# A helical minibinder against an AMP-binding enzyme C-terminal domain

The binder covered a surface of strands, loops and a short stretch of helix, where hydrophobic side chains lay beside exposed backbone. This surface belonged to an AMP-binding enzyme C-terminal domain-containing protein from unclassified Candidatus Hydrogenedentes. All structures and binding outcomes described here were computed, and none was measured.

Target sequence: MFKTGGENVFPCEIETVLEAHPAVLYSAVIAAPDNIYDEVAHAHVMVVPGAKVTVEELEAWCREHLASFRVPRILRIHPSLPLLASGKVDKLRLREMTEET

Starting binder: MLARIRQETRKLLAAMQQGERSRKLREAIVKLLEEVVRQEEKYERAYRRARHHHRARHIKHIIVQLTKYILFLEYLIAEIDA

Folding the sequences together gives this model.
Amino acid sequence: MFKTGGENVFPCEIETVLEAHPAVLYSAVIAAPDNIYDEVAHAHVMVVPGAKVTVEELEAWCREHLASFRVPRILRIHPSLPLLASGKVDKLRLREMTEET
Amino acid sequence: MLARIRQETRKLLAAMQQGERSRKLREAIVKLLEEVVRQEEKYERAYRRARHHHRARHIKHIIVQLTKYILFLEYLIAEIDA
């Protein structure tokens, strides 16, 4: 959980909405610092092999299914998501990957 | 059901990210794929019989999720066999 402009945001709620999309297999939402809102959601998405979905399409999907303060500020599509041995997403590695690109 | 399939699939992917390409891993992927296919066929039959919009939509959502896992598990098998 983190706060965006005083509102509670749970990454799993955003991840559930993203993964309901037919082209999205896995996702991970991380909090990123924001000068105005304290933290904002950054979404990292792995799509089904062969899917032709765009970032813009997934952003529109989020706006349709989420309250505005929960909509990811940034959304990225990745070939795969880094996982820990447990199967959990390695969110520290994700943060590093986005800062390197 | 969907939550378990999601978790098992992520564990299989994590093992492959660690470099595992064993026969045992391949067998686990195939076993899960066979189960997911059986579930998808079951829900397809239920969808054909559904008479109410809300139930049909719910069943369709489940089918969509199962299909994603079928495609991905098939992809993982192809990766091992490459």

The 82-residue binder met the target with helices 1 and 3. Each design carried swaps in the binder and was compared with the parent, the best sequence up to that point.

## 1. R48K/Y69F

Introducing R48K/Y69F improved predicted binding. Binder position 48, on helix 2, made no steady target contact with either side chain. On helix 3, Y69 had rested on target L25, whereas F69 also reached target Y26. Removing the hydroxyl may have suited this hydrophobic patch, although neither swap was tested alone. This design became the parent.

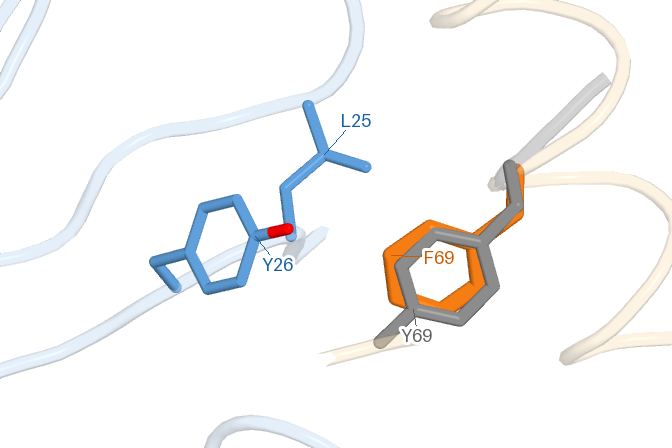
Y69F beside target L25 and Y26, with the old side chain gray, the new one orange and target residues blue. These views use one predicted model apiece and draw its polar contacts as dashes; only those that persist from model to model count as bonds in the text.

## 2. A14V/F72L

With A14V/F72L, the modelled binder appeared to bind far less tightly. On helix 1, V14 retained the alanine's contact with target L83. On helix 3, F72 had spanned target L25, M46 and P49, but leucine reached only L25, suggesting that it was too small. The parent was kept.

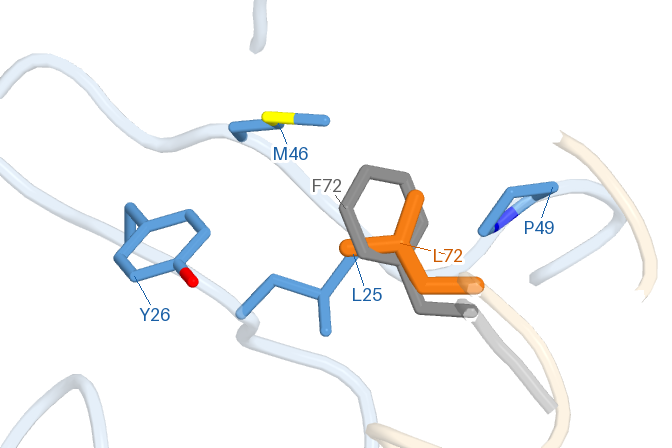
F72L with target L25, Y26, M46 and P49.

## 3. L12H/F72H

The model suggested that L12H/F72H left affinity lower than before. Binder position 12 had no lasting target contact before or after. H72 lay against target L25 and Y26 and hydrogen-bonded to the latter, but gave up M46 and P49. Both swaps were discarded.

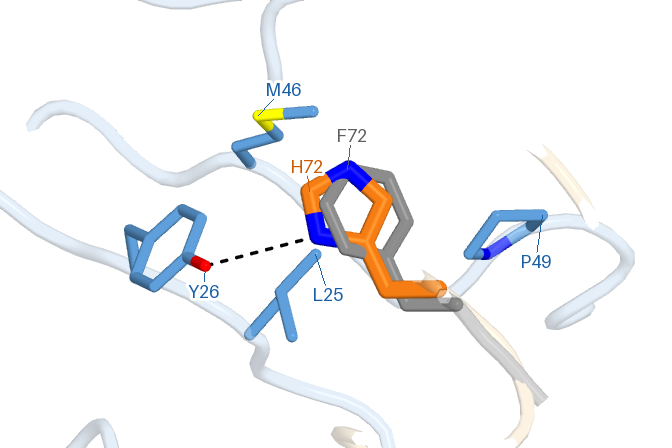
F72H with target L25, Y26, M46 and P49.

## 4. L71I/F72H

The computed verdict on L71I/F72H was probably no real difference in affinity. I71 met target V48 as leucine had, and H72 repeated its contacts from design 3. Histidine could therefore be tolerated, though the contacts did not explain why the two designs differed. The parent stayed.

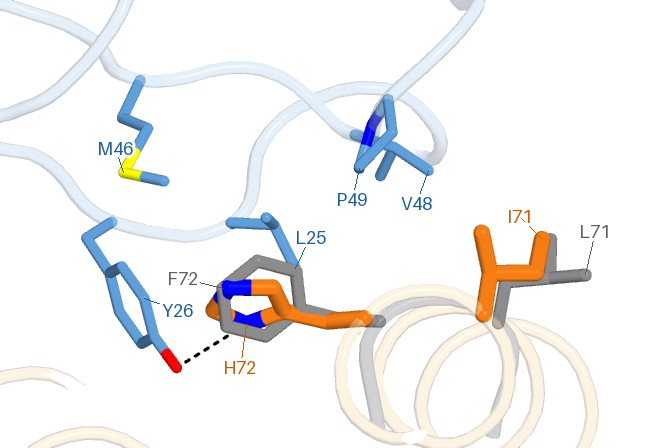
L71I/F72H with target L25, Y26, M46, V48 and P49.

## 5. R6L/K68L

Introducing R6L/K68L severely impaired predicted binding, leaving no reliable pose. On helix 1, R6 had formed a salt bridge with target E19. On helix 3, K68 had hydrogen-bonded to the backbone of target E19, H21 and V24. Leucine side chains can do neither, so either swap could have been responsible. Neither was kept.

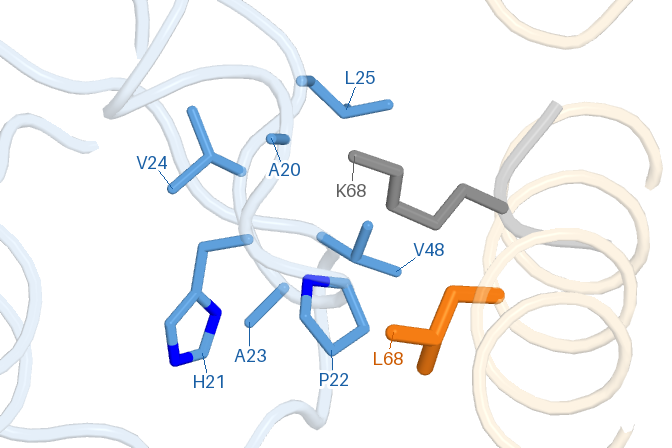
K68L beside the target segment from A20 to L25, and V48.

## 6. K68R/Y75D

With K68R/Y75D, the binder was predicted to bind much less tightly and could not be placed with confidence. Arginine preserved the charge of K68, but its broad tip may have fitted poorly against the target backbone. Aspartate removed the helix 3 ring that had covered target P49. The pair was dropped.

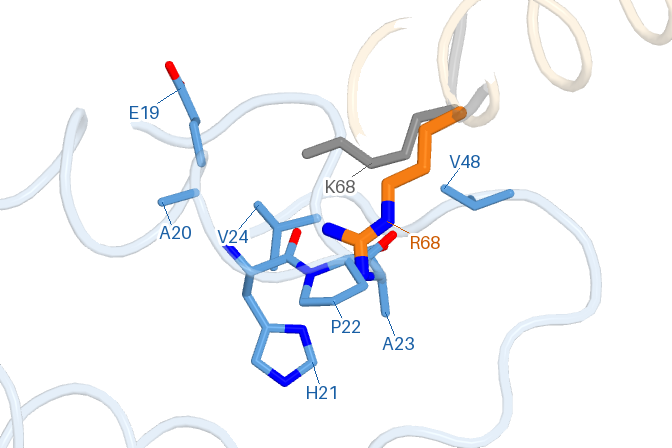
K68R, laid onto the earlier design's pose, near target E19, H21, P22 and V24.

## 7. F69Y/F72E

The model suggested that F69Y/F72E left affinity far lower, with no dependable pose. Tyrosine had been accommodated at position 69 in the starting binder. The likelier cause was thus E72, which put a charge where a ring had covered target L25, M46 and P49. The parent stood.

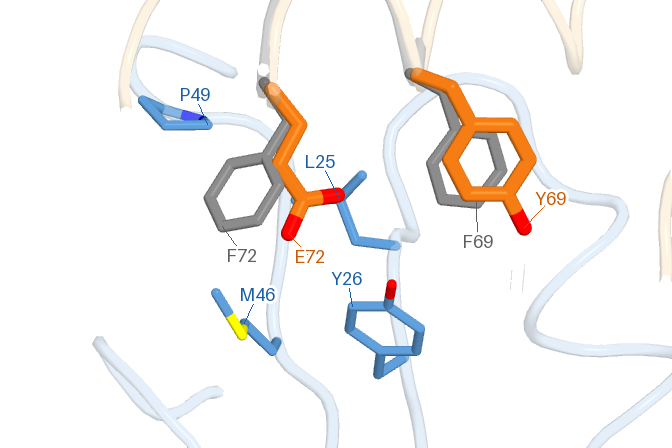
F69Y/F72E, laid onto the earlier design's pose, near target L25, Y26, M46 and P49.

## 8. F72L/Y75F

For F72L/Y75F, the prediction was a probable loss in affinity. F75 preserved the tyrosine's contact with target P49, while L72 again reached L25 alone. The repeated loss of coverage pointed to the leucine, and the design was set aside.

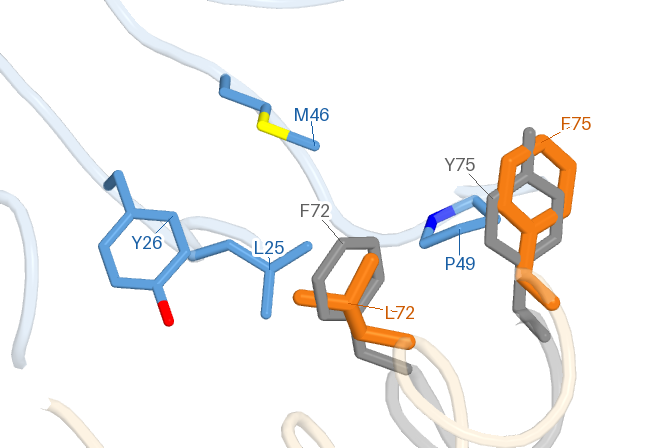
F72L/Y75F with target L25, Y26, M46 and P49.

## 9. R6I/K11H

Introducing R6I/K11H greatly weakened predicted binding. I6 only grazed target Y26, forfeiting the arginine's salt bridge to E19 and hydrogen bonds to L25 and Y26. Binder R10 paired with target E19 but released the G87 backbone. On helix 1, H11 added a backbone hydrogen bond to the lysine's contact with target S86, apparently too little compensation. Neither swap was retained.

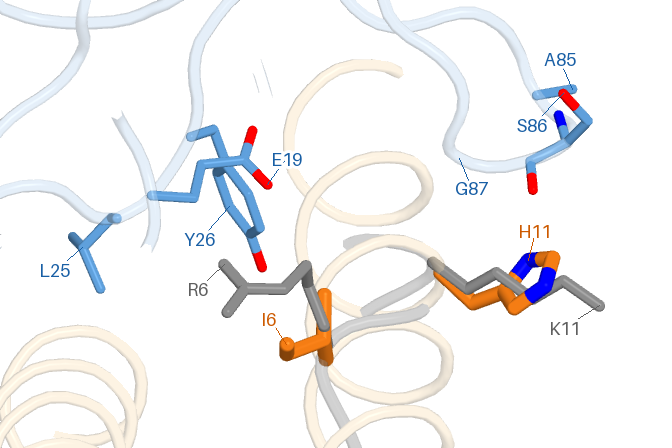
R6I/K11H with target E19, L25, Y26 and S86.

## 10. F69D/F72R

With F69D/F72R, modelled binding appeared far weaker, and no convincing pose emerged. Both rings that had covered target L25 became charged side chains, which are probably costly to bury against a hydrophobic surface. The parent was unchanged.

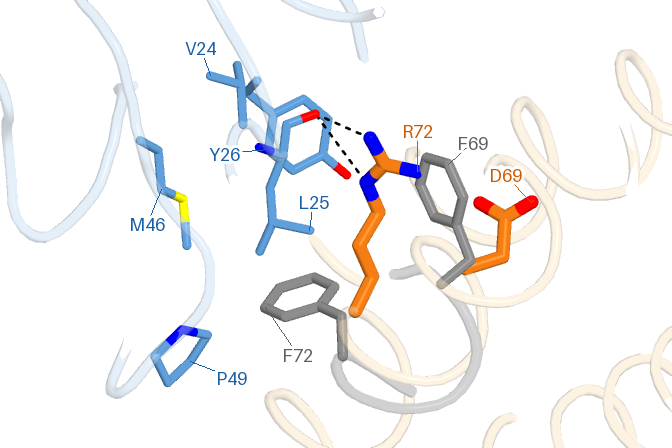
F69D/F72R with target L25, Y26, M46 and P49.

## 11. A14I/Q17N

The model placed the affinity of A14I/Q17N far below that of the parent. On helix 1, Q17 had hydrogen-bonded to target S80 and the backbone of L81 and L83. Asparagine, one methylene shorter, scarcely reached this loop. I14 kept target L83 and added G87, though its bulk may also have interfered. The swaps were dropped.

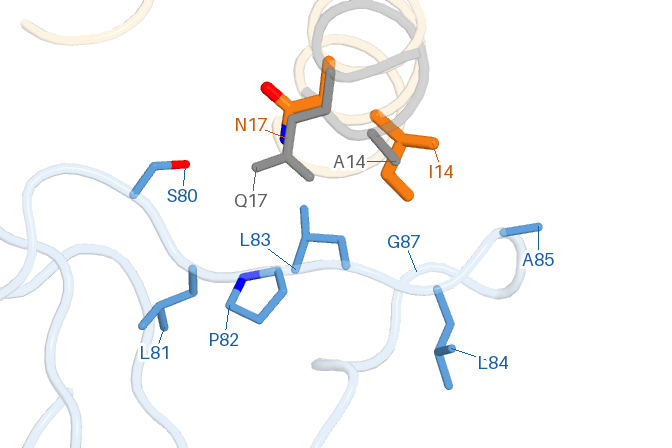
A14I/Q17N with target S80, L81, L83 and G87.

## 12. T9A/H61F

The computed verdict on T9A/H61F was a probable gain in affinity. Position 9, on helix 1, only brushed target Y26 with either side chain. On helix 3, F61 rested on target A20 as histidine had, perhaps offering its methyl group a more hydrophobic partner. Binder F72 also gained contact with target Y26. The contributions could not be separated, and both swaps entered the new parent.

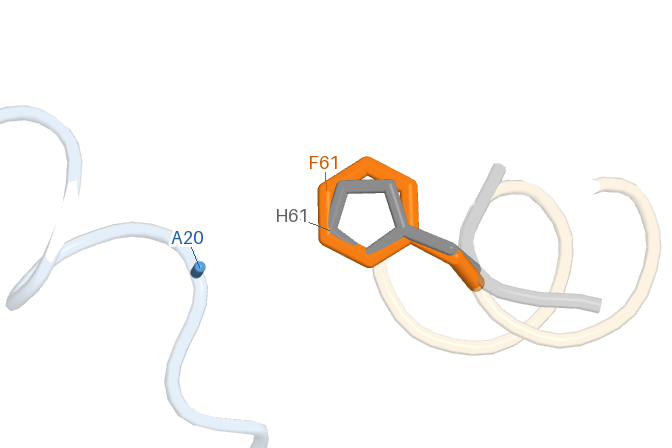
H61F beside target A20.

## 13. A9F/Q17M

Introducing A9F/Q17M sharply impaired predicted binding, and the pose became uncertain. Methionine lacked the amide through which Q17 had held the target's S80–L83 loop, while F9 may have crowded target Y26. The parent was retained.

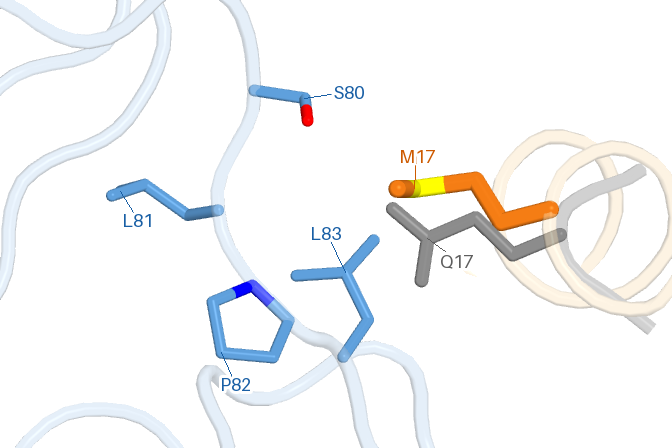
Q17M with target S80, L81, P82 and L83.

## 14. R6K/L13V

With R6K/L13V, the binder was expected to bind far less tightly. K6 kept the salt bridge to target E19 but lost the arginine's contacts with L25 and Y26, hinting that charge alone was insufficient. On helix 1, L13 had bridged target M46 and L83, whereas valine reached only L83. Neither swap was adopted.

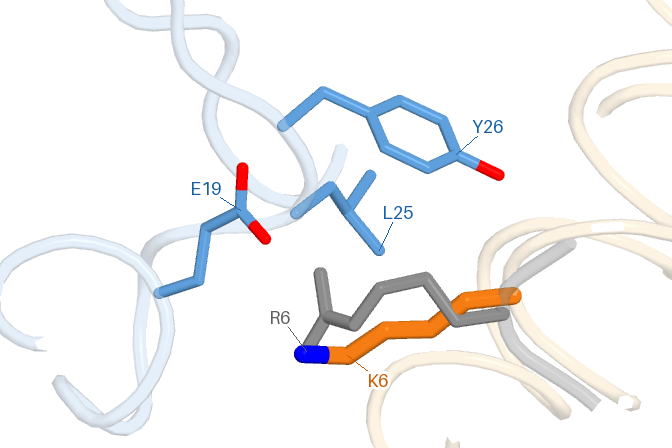
R6K with target E19, L25 and Y26.

## 15. A14I/Q65N

The model suggested that A14I/Q65N left affinity much lower than before. On helix 3, the shorter N65 lost the glutamine's hydrogen bond to the target A20 backbone. I14 still touched target L83, but binder R10 and Q17 no longer packed against it, possibly because isoleucine crowded them. The parent stayed.

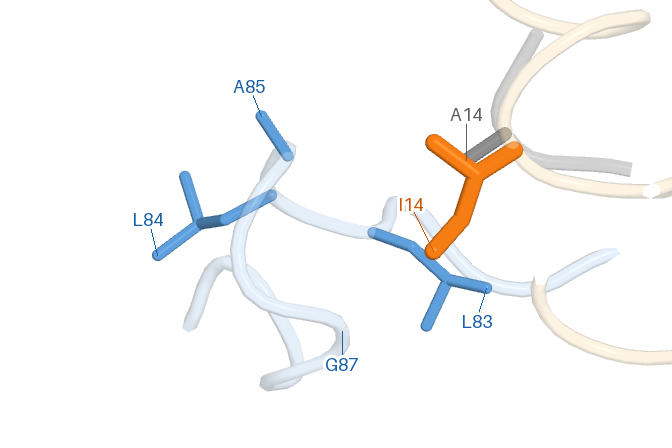
A14I with target L83, L84, A85 and G87.

## 16. R6L/K11R

For R6L/K11R, the prediction was probably a large loss in affinity. R11 settled against target S86, which lysine had only skimmed in this parent. L6, however, made just glancing contact with target E19 and L25, again implicating the missing arginine. The design was discarded.

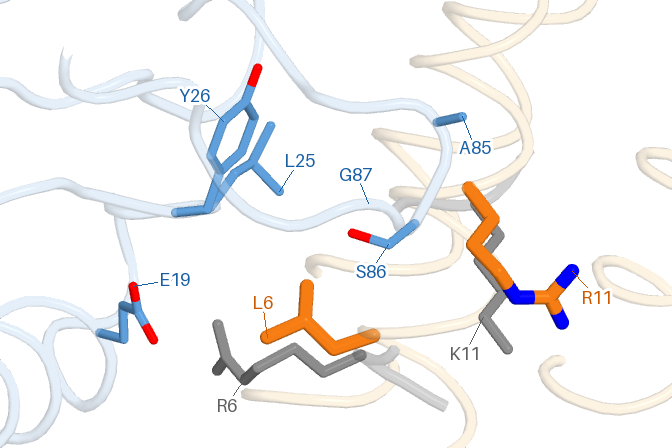
R6L/K11R with target E19, L25, Y26 and S86.

## 17. A9R/F69Y

Introducing A9R/F69Y strongly impaired predicted binding and left no trustworthy pose. Since the starting binder had accommodated Y69 against target L25, suspicion fell on R9. As in design 13, there may have been too little room beside target Y26. The parent was kept.

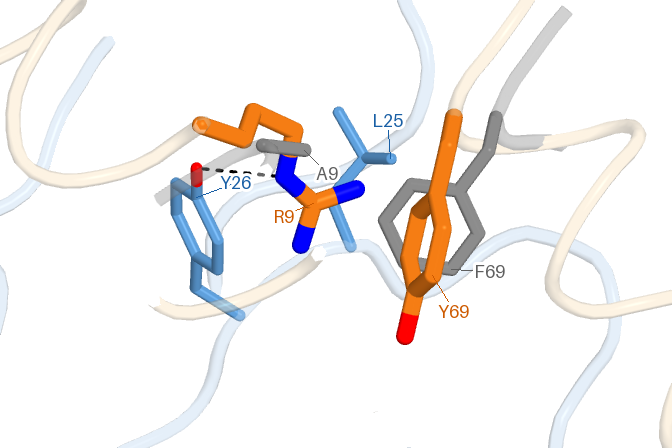
A9R/F69Y with target L25 and Y26.

## 18. K68M/F69Y

With K68M/F69Y, modelled binding appeared much weaker, and the binder's position was unresolved. Methionine resembles the stem of lysine but lacks the ammonium group that had bonded to the target backbone. That loss probably mattered more than the restored hydroxyl at binder position 69. Neither swap was carried forward.

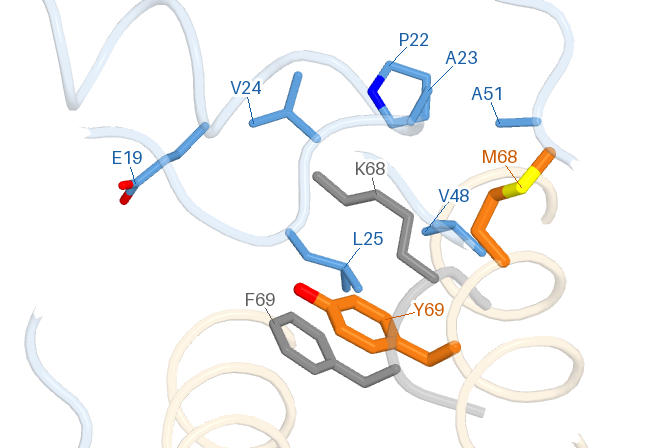
K68M/F69Y with target E19, P22, V24, L25 and V48.

## 19. L13V/Y75S

The model suggested that L13V/Y75S left affinity far lower. V13 again fell short of target M46, and S75 still touched target P49, though with a much smaller side chain. Binder R6 also lost its hold on target Y26, so reduced packing may have loosened the wider interface. The parent stood.

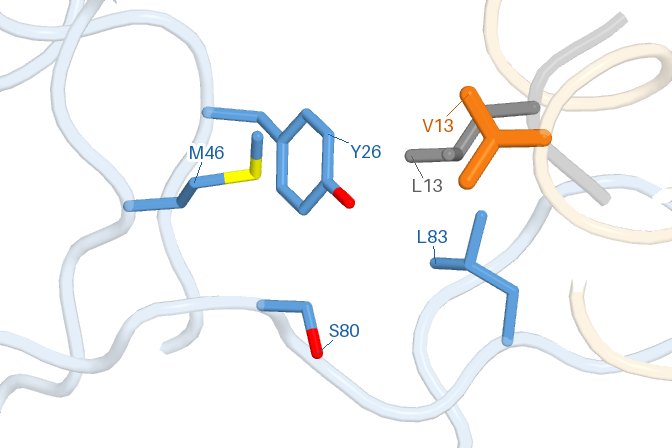
L13V with target Y26, M46, S80 and L83.

## What the predictions favored

Design 12 was the best overall. It carried T9A/R48K/H61F/Y69F and was predicted to bind far better than the starting binder, with a confidently modelled interface.

Final binder: MLARIRQEARKLLAAMQQGERSRKLREAIVKLLEEVVRQEEKYERAYKRARHHHRARHIKFIIVQLTKFILFLEYLIAEIDA

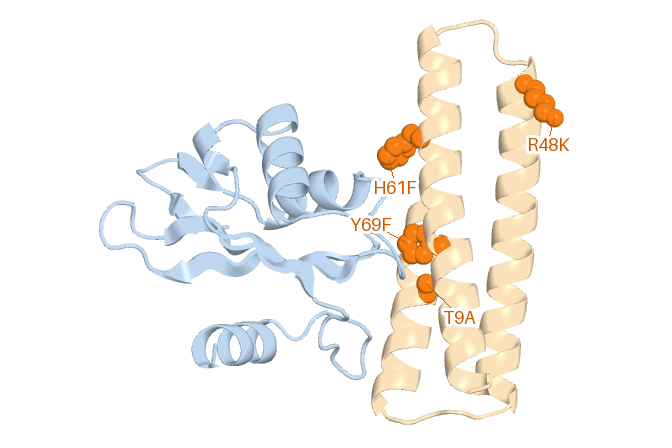
The final complex, with the target pale blue, the binder pale orange and side chains that differ from the start as orange spheres.

Because swaps came in pairs, preferences at single positions remained inferences. The predictions favored polar anchors of the right length and shape: binder R6 against target E19, L25 and Y26, K68 against the backbone of target E19, H21 and V24, and Q17 against the target's S80–L83 loop. Binder R10, never varied, held target Y26 and G87, while Q65 reached the target A20 backbone.

Between these anchors, the predictions favored hydrophobic coverage, with binder L13 across target M46 and L83, F69 and F72 over target L25 and Y26, and rings at binder positions 61 and 75 against target A20 and P49. Histidine at position 72 was tolerated in only one pairing. The changes to avoid were charges at binder positions 69 and 72, bulk at 9 and 14, smaller aliphatic side chains at 13 and 72, and replacement of the polar anchors, even by close chemical relatives.